Side-chain changes in a minibinder against bacterial glutaredoxin

Target, bacterial glutaredoxin: MARVQLYTAASCPFCVRAKRLLGARGVPFDEIDVGSDPEARADLVRRTGRRTVPQIFIDGRSIGGFEELAALDARAELAALTEEDVDDGV

Starting binder: SVRAFILAQPFDAFERRMGLRALRILEEYGYGEMPADFSLSEEDQRRFNRVFELVLAEVERERAA

This is the structural model for those sequences.
């Protein structure tokens, strides 16, 4: 399981942008397509309080949508998410 | 304006409608989000996404100016 989860829909250009950004930074992610799945959309509302996509989770914590992801990227905070292993400081 | 940009594009009728719809989504939901239950046929999804990206590029250009 990746550290990042992304709720998406097919008719969603911001979802495309989010995936492109994560891919450009080499950040692995799991995608949950909610566009045609009412149960997945209900789960989205339960977990975030929102009915919009994209919705992004890092280490199980909701950070918001594309704007919030882009802000993390602008602060160079996505680089730590490219590693699946714990760096032992060496 | 972004509306004027959309109307000036060499779009067919579907593309023009999708560009104006993209603008309304941005006006209603703000930048970076859209309704989770907005859906189109598979054929129309690719066309909508392409047109929406053109609209987003213009929005971004205006915000940077």
């Amino acid at each position: 399981m990746a550290r990042v989860q992304l709720y998406t829909a097919a008719s969603c250009p911001f979802c495309v942008r989010a995936k492109r950004l994560l891919g450009a930074r080499g950040v692995p992610f799991d995608e949950i397509d909610v566009g045609s799945d009412p149960e997945a959309r209900a789960d989205l509302v339960r977990r975030t309080g929102r009915r919009t996509v994209p919705q992004i989770f890092i280490d199980g914590r909701s950070i918001g949508g594309f704007e919030e992801l882009a802000a993390l990227d602008a602060r160079a905070e996505l680089a730590a998410l490219t590693e699946e292993d714990v760096d032992d400081g060496v | 304006s972004v509306r004027a940009f959309i109307l000036a594009q060499p779009f067919d009728a579907f593309e023009r409608r999708m560009g104006l719809r993209a603008l309304r989504i941005l006006e209603e939901y703000g930048y970076g989000e859209m309704p989770a239950d907005f859906s189109l046929s598979e054929e129309d999804q690719r066309r909508f996404n392409r047109v929406f990206e053109l609209v987003l590029a213009e929005v971004e250009r205006e915000r940077a100016a």

All structures and outcomes here are computed predictions, and none has been confirmed by experiment.

1. The binder takes glutamate in place of Asp44, which has no steady target contact, and phenylalanine in place of Leu56, which lies against target Phe14 and Arg17. Predicted affinity falls, leaving the starting design as the running best. Phe56 keeps the same partners and Glu44 finds none, while binder Tyr31 loses target Phe14 and Arg17. The contacts single out neither change as the cause.

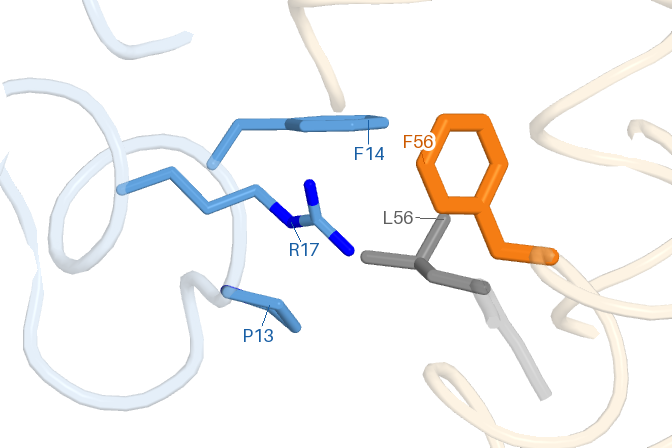
Phenylalanine (orange) in place of Leu56 (gray), with target Pro13, Phe14 and Arg17 (blue). Here and below, any dashes link polar atoms that lie close in one sampled model; a bond that most other predictions lack is treated as absent in the text.

2. Aspartate goes in place of both Leu40, whose backbone hydrogen-bonds to target Ser11, and Glu60, which forms a salt bridge with target Arg17. The variant ties in silico and is not kept. Asp60 preserves the bridge and Asp40 loses contact; new packing elsewhere may offset the losses.

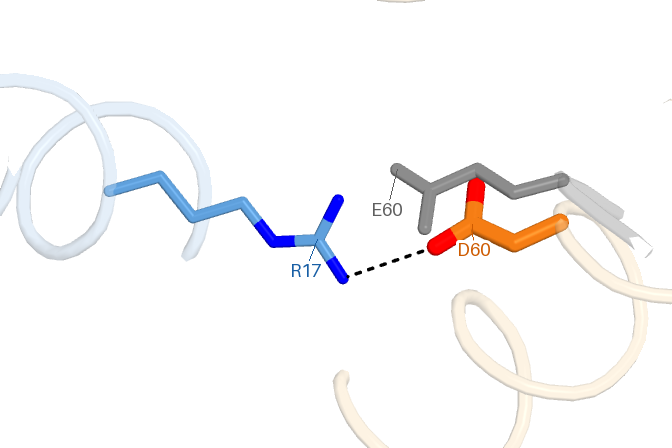
Aspartate in place of Glu60, with target Arg17.

3. This variant has proline in place of Tyr31, a loop residue touching target Phe14, Arg17, Phe66 and Glu67, and methionine in place of Asn49, which hydrogen-bonds to the backbone of target Ala10. Predicted affinity holds about level, and the running best stays. Pro31 retains only Glu67, while Met49 spreads over target Ser11, Cys12, Pro13 and Val16, perhaps compensating.

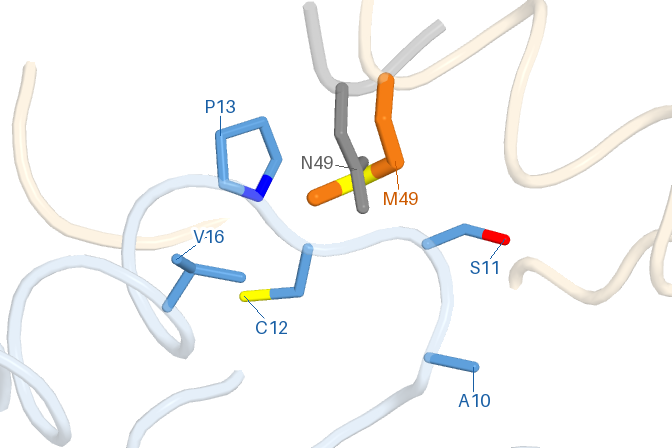
Methionine in place of Asn49, with target Ala10 to Pro13 and Val16.

4. The changes are valine in place of Phe38, methionine in place of Glu53 and alanine in place of Arg63. The old residues respectively rest on target Ser11, pair with target Arg17 and graze target Glu67. The variant underperforms in silico. Val38 only brushes target Gly35, Ala63 reaches nothing, and Met53 lies against target Pro13 and Arg17. Nonpolar contact may be a poor substitute for the salt bridge.

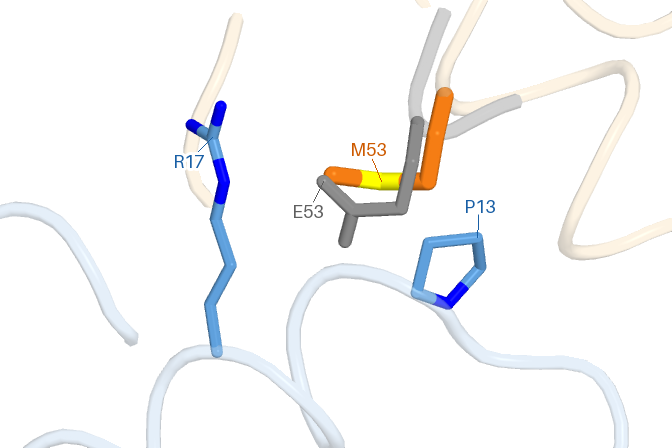
Methionine in place of Glu53, with target Pro13 and Arg17.

5. Valine goes in place of Glu33, glycine in place of Ala36 and proline in place of Leu56. On the target, Glu33 bonds to Arg50 and Thr52, Ala36 to the Arg51 backbone, and Leu56 covers Phe14 and Arg17. The modelled interface deteriorates sharply, with no reliable placement of the binder. Proline probably disrupts the third helix, while valine cannot supply glutamate's polar bonds.

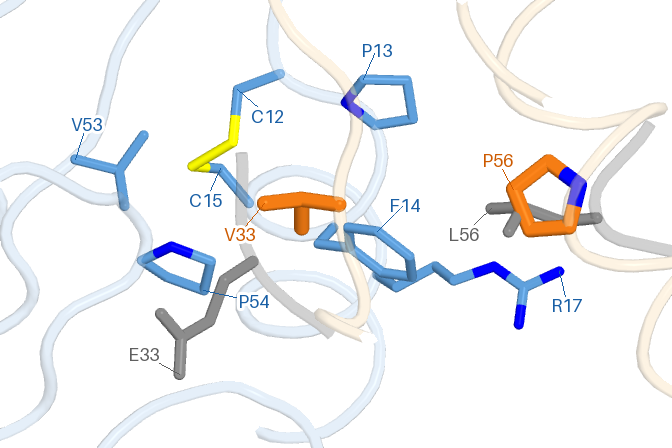
Valine in place of Glu33 and proline in place of Leu56, laid onto the earlier pose near target Phe14, Arg17 and Val53.

6. The third helix receives methionine in place of Asn49, the partner of target Ala10, and glutamate in place of Leu56, the neighbor of target Phe14 and Arg17. By the model, binding is about as likely, and neither change is kept. Met49 covers target Ser11 to Pro13. Glu56 pairs with Arg17 as binder Glu53 and Glu60 let go, so the added acid seems merely to replace them.

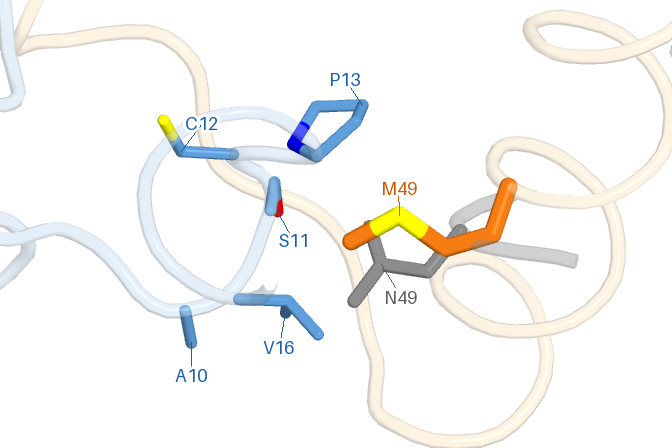
Methionine in place of Asn49, beside target Ala10 to Pro13 and Val16.

7. This variant puts tryptophan in place of Tyr29, glutamine in place of Phe48 and tyrosine in place of Phe52. Tyr29 leans on target Thr52, and the phenylalanines together cover target Ser11, Pro13 and Phe14. Predicted affinity falls steeply, and the binder's position becomes uncertain. Polar groups may suit the nonpolar Pro13 and Phe14 patch badly, though tryptophan's bulk could also contribute.

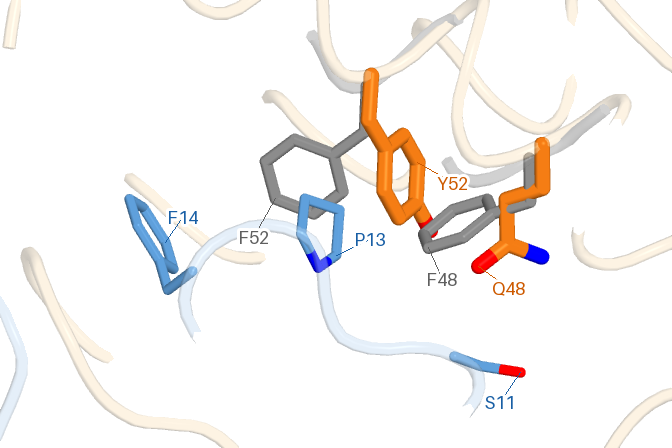
Tyrosine in place of Phe52 and glutamine in place of Phe48, laid onto the earlier pose with target Ser11, Pro13 and Phe14.

8. The binder loop takes aspartate in place of Glu33, proline in place of Asp37 and tyrosine in place of Phe38. Glu33 bonds to target Arg50 and Thr52, Asp37 touches target Arg41, and Phe38 touches target Ser11. The variant is inferior by the score and yields no trustworthy arrangement. A shorter acid may reach less well, or proline may constrain the loop.

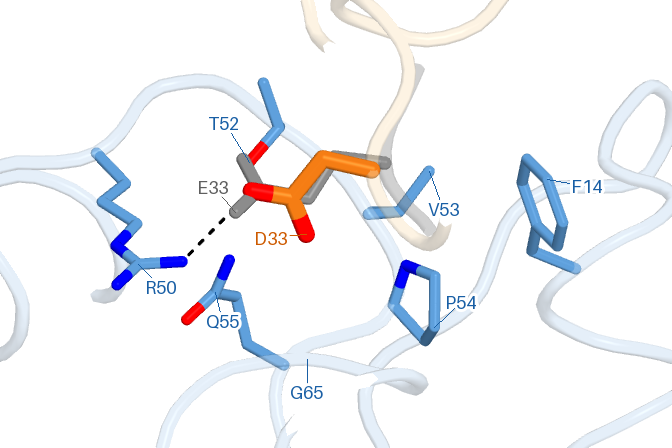
Aspartate in place of Glu33, with target Arg50, Thr52 and Gln55.

9. Histidine goes in place of Asn49, which bonds to target Ala10, and phenylalanine in place of Leu56, which contacts target Phe14 and Arg17. Predicted affinity rises, and this becomes the running best. His49 keeps the hydrogen bond and also lies against target Ser11 and Pro13; Phe56 retains leucine's partners. A ring that both bonds and packs plausibly suits this target loop, although neither change is tested alone.

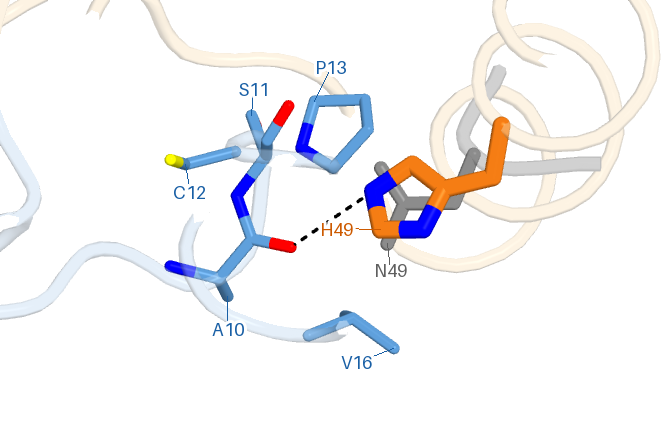
Histidine in place of Asn49, with target Ala10 to Pro13 and Val16.

10. The changes are isoleucine in place of Gln45, aspartate in place of Glu53 and leucine in place of Glu60. Gln45 rests on target Ala10 and Ser11, Glu53 pairs with target Arg17, and Glu60 now lacks a steady partner. The variant outperforms the running best in silico and replaces it. Ile45 and Asp53 inherit those contacts, and Leu60 stays free. Isoleucine may match the methyl group of Ala10 better than a polar amide does.

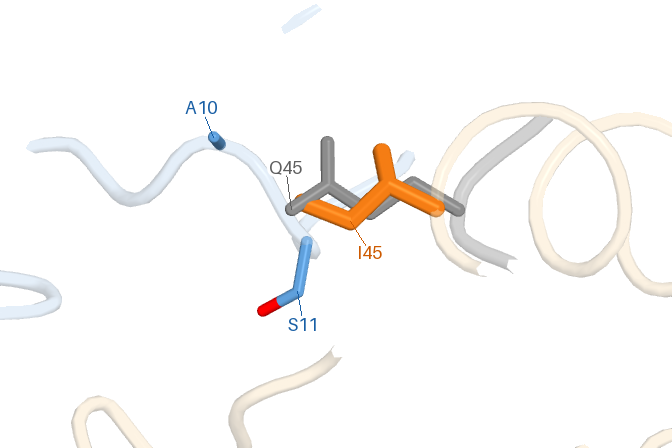
Isoleucine in place of Gln45, with target Ala10 and Ser11.

11. The loop receives isoleucine in place of Gly30, which grazes target Phe14, and tyrosine in place of Gly32, which bonds backbone to backbone with target Phe66. By the model, the variant is far less likely to bind. Tyr32 touches target Phe14, Phe66 and Glu67 but loses the backbone bond, and Ile30 has no lasting contact. The loop may need a shape that glycine adopts most easily.

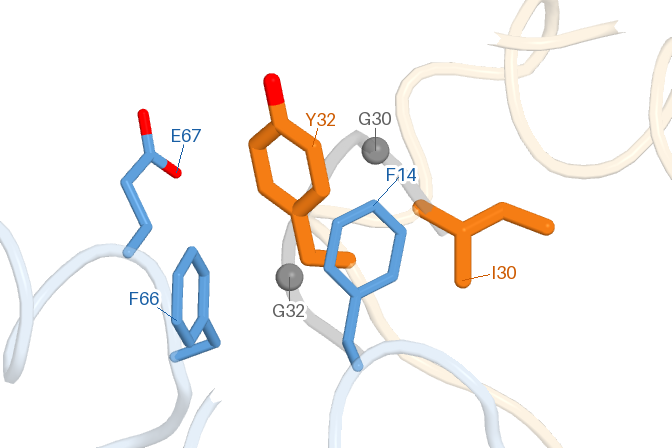
Tyrosine in place of Gly32 and isoleucine in place of Gly30, with target Phe14, Phe66 and Glu67.

12. Methionine goes in place of Glu33, which bonds to target Arg50, Thr52 and Gln55, and histidine in place of Phe38, which contacts target Ser11. The modelled interface deteriorates greatly. Met33 lies against Arg50 and Thr52 without polar bonds, His38 disengages, and binder Ala36 loses its backbone bond to target Arg51. Filling the space at position 33 is probably insufficient without the charge.

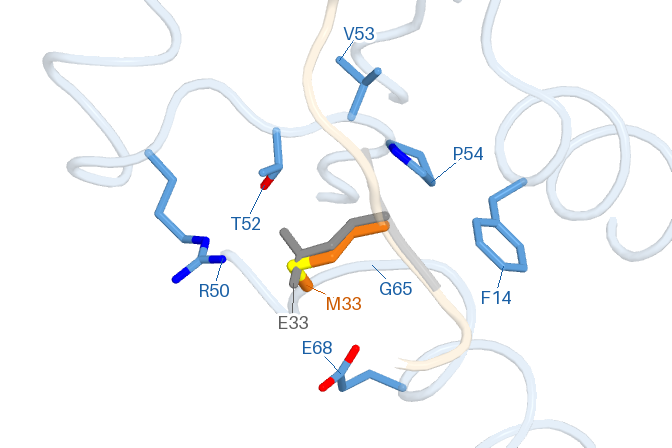
Methionine in place of Glu33, with target Arg50, Thr52 and Glu68.

13. This variant has glutamine in place of Glu33, the salt-bridge partner of target Arg50, and lysine in place of Pro35, which skims target Arg51 to Val53. It is far inferior by the score. Gln33 still bonds to target Thr52 but loses the bridge, Lys35 makes only glancing contact, and binder Gly32 loses its bond to target Phe66. Lost negative charge, a lysine near arginines and a looser loop could all contribute.

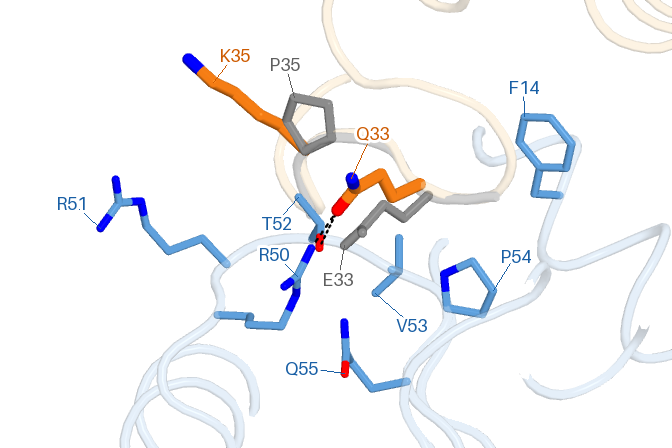
Glutamine in place of Glu33 and lysine in place of Pro35, with target Arg50 to Gln55.

14. Glutamine goes in place of Pro35, lightly in touch with target Arg51 to Val53, and tyrosine in place of Phe56, which sits against target Phe14 and Arg17. Predicted affinity falls sharply, and no dependable complex emerges. The loop may need proline's rigidity, or the added hydroxyl may fit poorly.

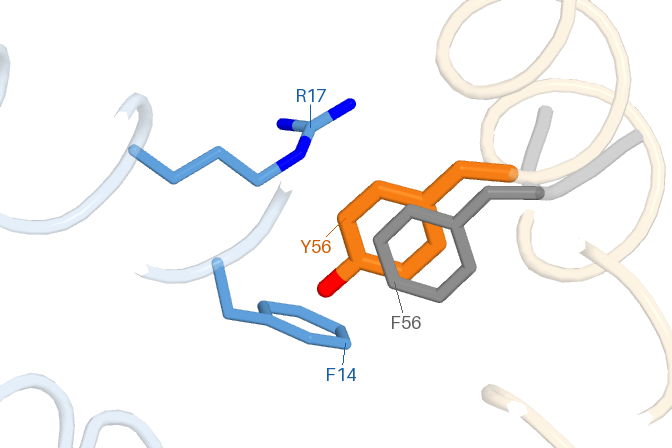
Tyrosine in place of Phe56, with target Phe14 and Arg17.

15. The binder takes leucine in place of Phe38, which contacts target Ser11, and arginine in place of Asp53, which pairs with target Arg17. The variant underperforms in silico. Leu38 still touches Ser11 but loses the backbone hydrogen bond, and Arg53 has no steady partner. Reversing the charge opposite Arg17 is a likely cost.

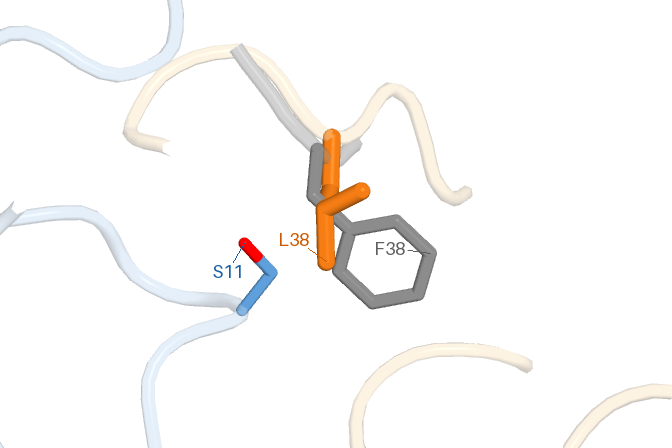
Leucine in place of Phe38, with target Ser11.

16. The changes are lysine in place of Tyr31, histidine in place of Gly32 and asparagine in place of His49. On the target, Tyr31 touches Glu67, Gly32 bonds to Phe66, and His49 bonds to the Ala10 and Ser11 backbone. Binding becomes much less likely by the model, which cannot settle the binder's position. The loss of either the loop glycine or the ring at position 49 could explain this.

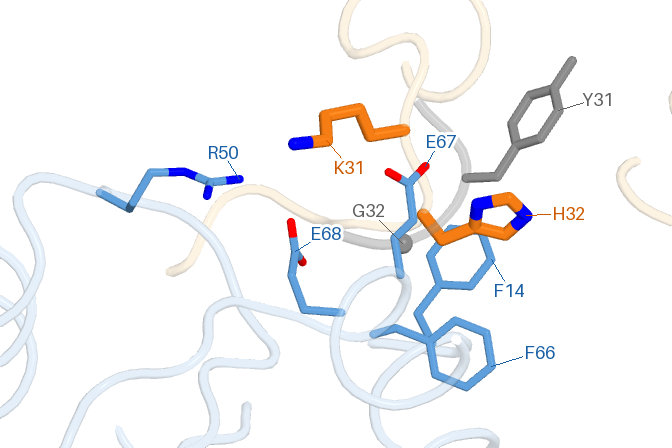
Histidine in place of Gly32 and lysine in place of Tyr31, with target Phe14, Phe66 and Glu67.

17. Arginine goes in place of Ala4 in the first helix, and glutamate in place of Asp44 in the third; neither old residue steadily touches the target. The variant is superior by the score and becomes the running best. The new side chains also lack target partners, so the contacts do not explain the gain.

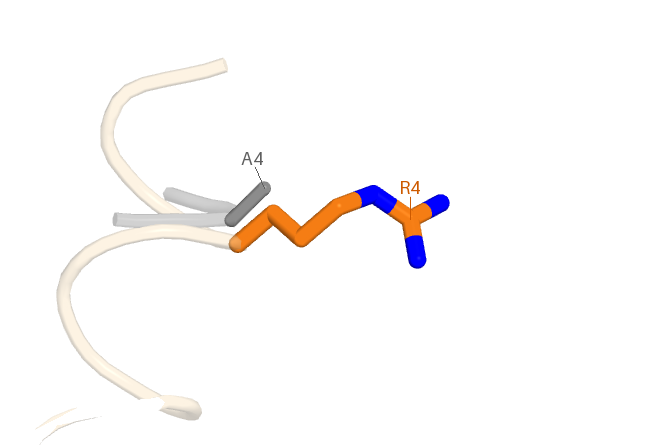
Arginine in place of Ala4, with no target residue close enough to draw.

18. This variant has methionine in place of His49, which engages target Ala10, Ser11 and Pro13, and glutamate in place of Phe56, which covers target Phe14 and Arg17. The modelled interface deteriorates severely. Met49 touches target Ser11 to Pro13 without hydrogen bonds, and Glu56 trades packing for a salt bridge with Arg17. The same pair is neutral in variant 6, where it replaces asparagine and leucine, suggesting that the rings together contribute more.

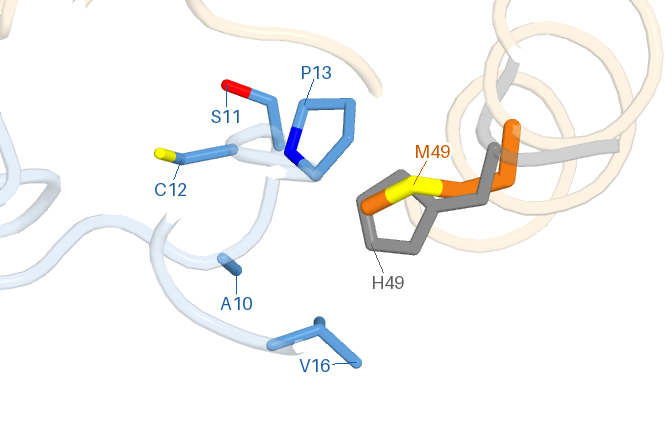
Methionine in place of His49, with target Ala10 to Pro13 and Val16.

19. Leucine goes in place of Met34, which rests on target Cys12 and bonds backbone to backbone with target Val53, and isoleucine in place of His49, which bonds to target Ala10 and Ser11. The variant underperforms heavily in silico, and its placement is unreliable. Branched leucine may fit less well than flexible methionine, and isoleucine's side chain cannot form hydrogen bonds.

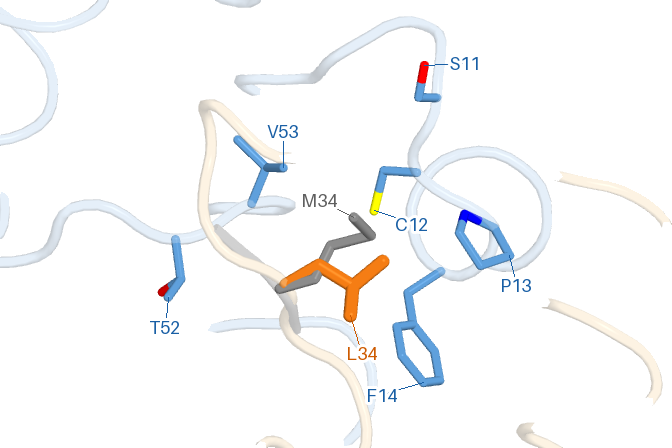
Leucine in place of Met34, with target Cys12, Pro13 and Val53.

The overall best is variant 17, whose predicted affinity is far above the starting design's and whose interface is modelled with confidence. It carries His49 and Phe56 from variant 9, Ile45, Asp53 and Leu60 from variant 10, and its own Arg4 and Glu44.

Final binder: SVRRFILAQPFDAFERRMGLRALRILEEYGYGEMPADFSLSEEEIRRFHRVFDLVFAEVLRERAA

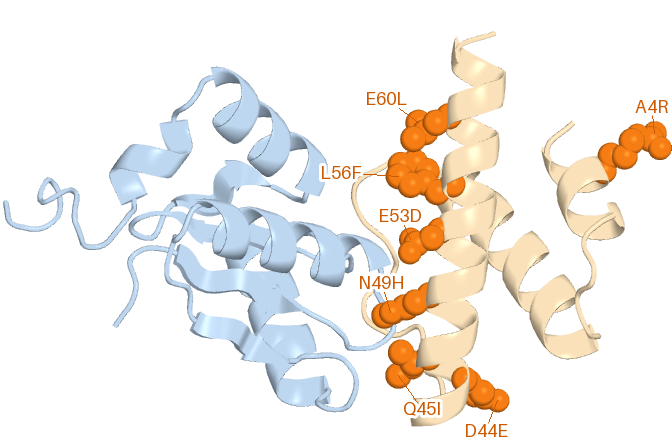
The final complex, with the target pale blue, the binder pale orange and side chains that differ from the start as orange spheres.

The predictions favor a binder loop whose backbone pairs with the target's: Gly32 with target Phe66, Met34 with target Val53, and Ala36 with target Arg51. Within that loop they favor glutamate at 33 for target Arg50 and Thr52, methionine at 34 over target Cys12, and retention of Gly30, Pro35 and Phe38.

On the binder's third helix, they favor nonpolar isoleucine at 45 and hydrogen-bonding histidine at 49 against target Ala10 and Ser11, phenylalanines at 48, 52 and 56 over target Pro13 and Phe14, and an acid at 53 facing target Arg17. They disfavor bulky replacements for the loop glycines, a neutral residue at 33, a positive charge at 53, and proline or polar groups in the helix's aromatic patch. Since every variant combines changes, each preference for a single position remains an inference.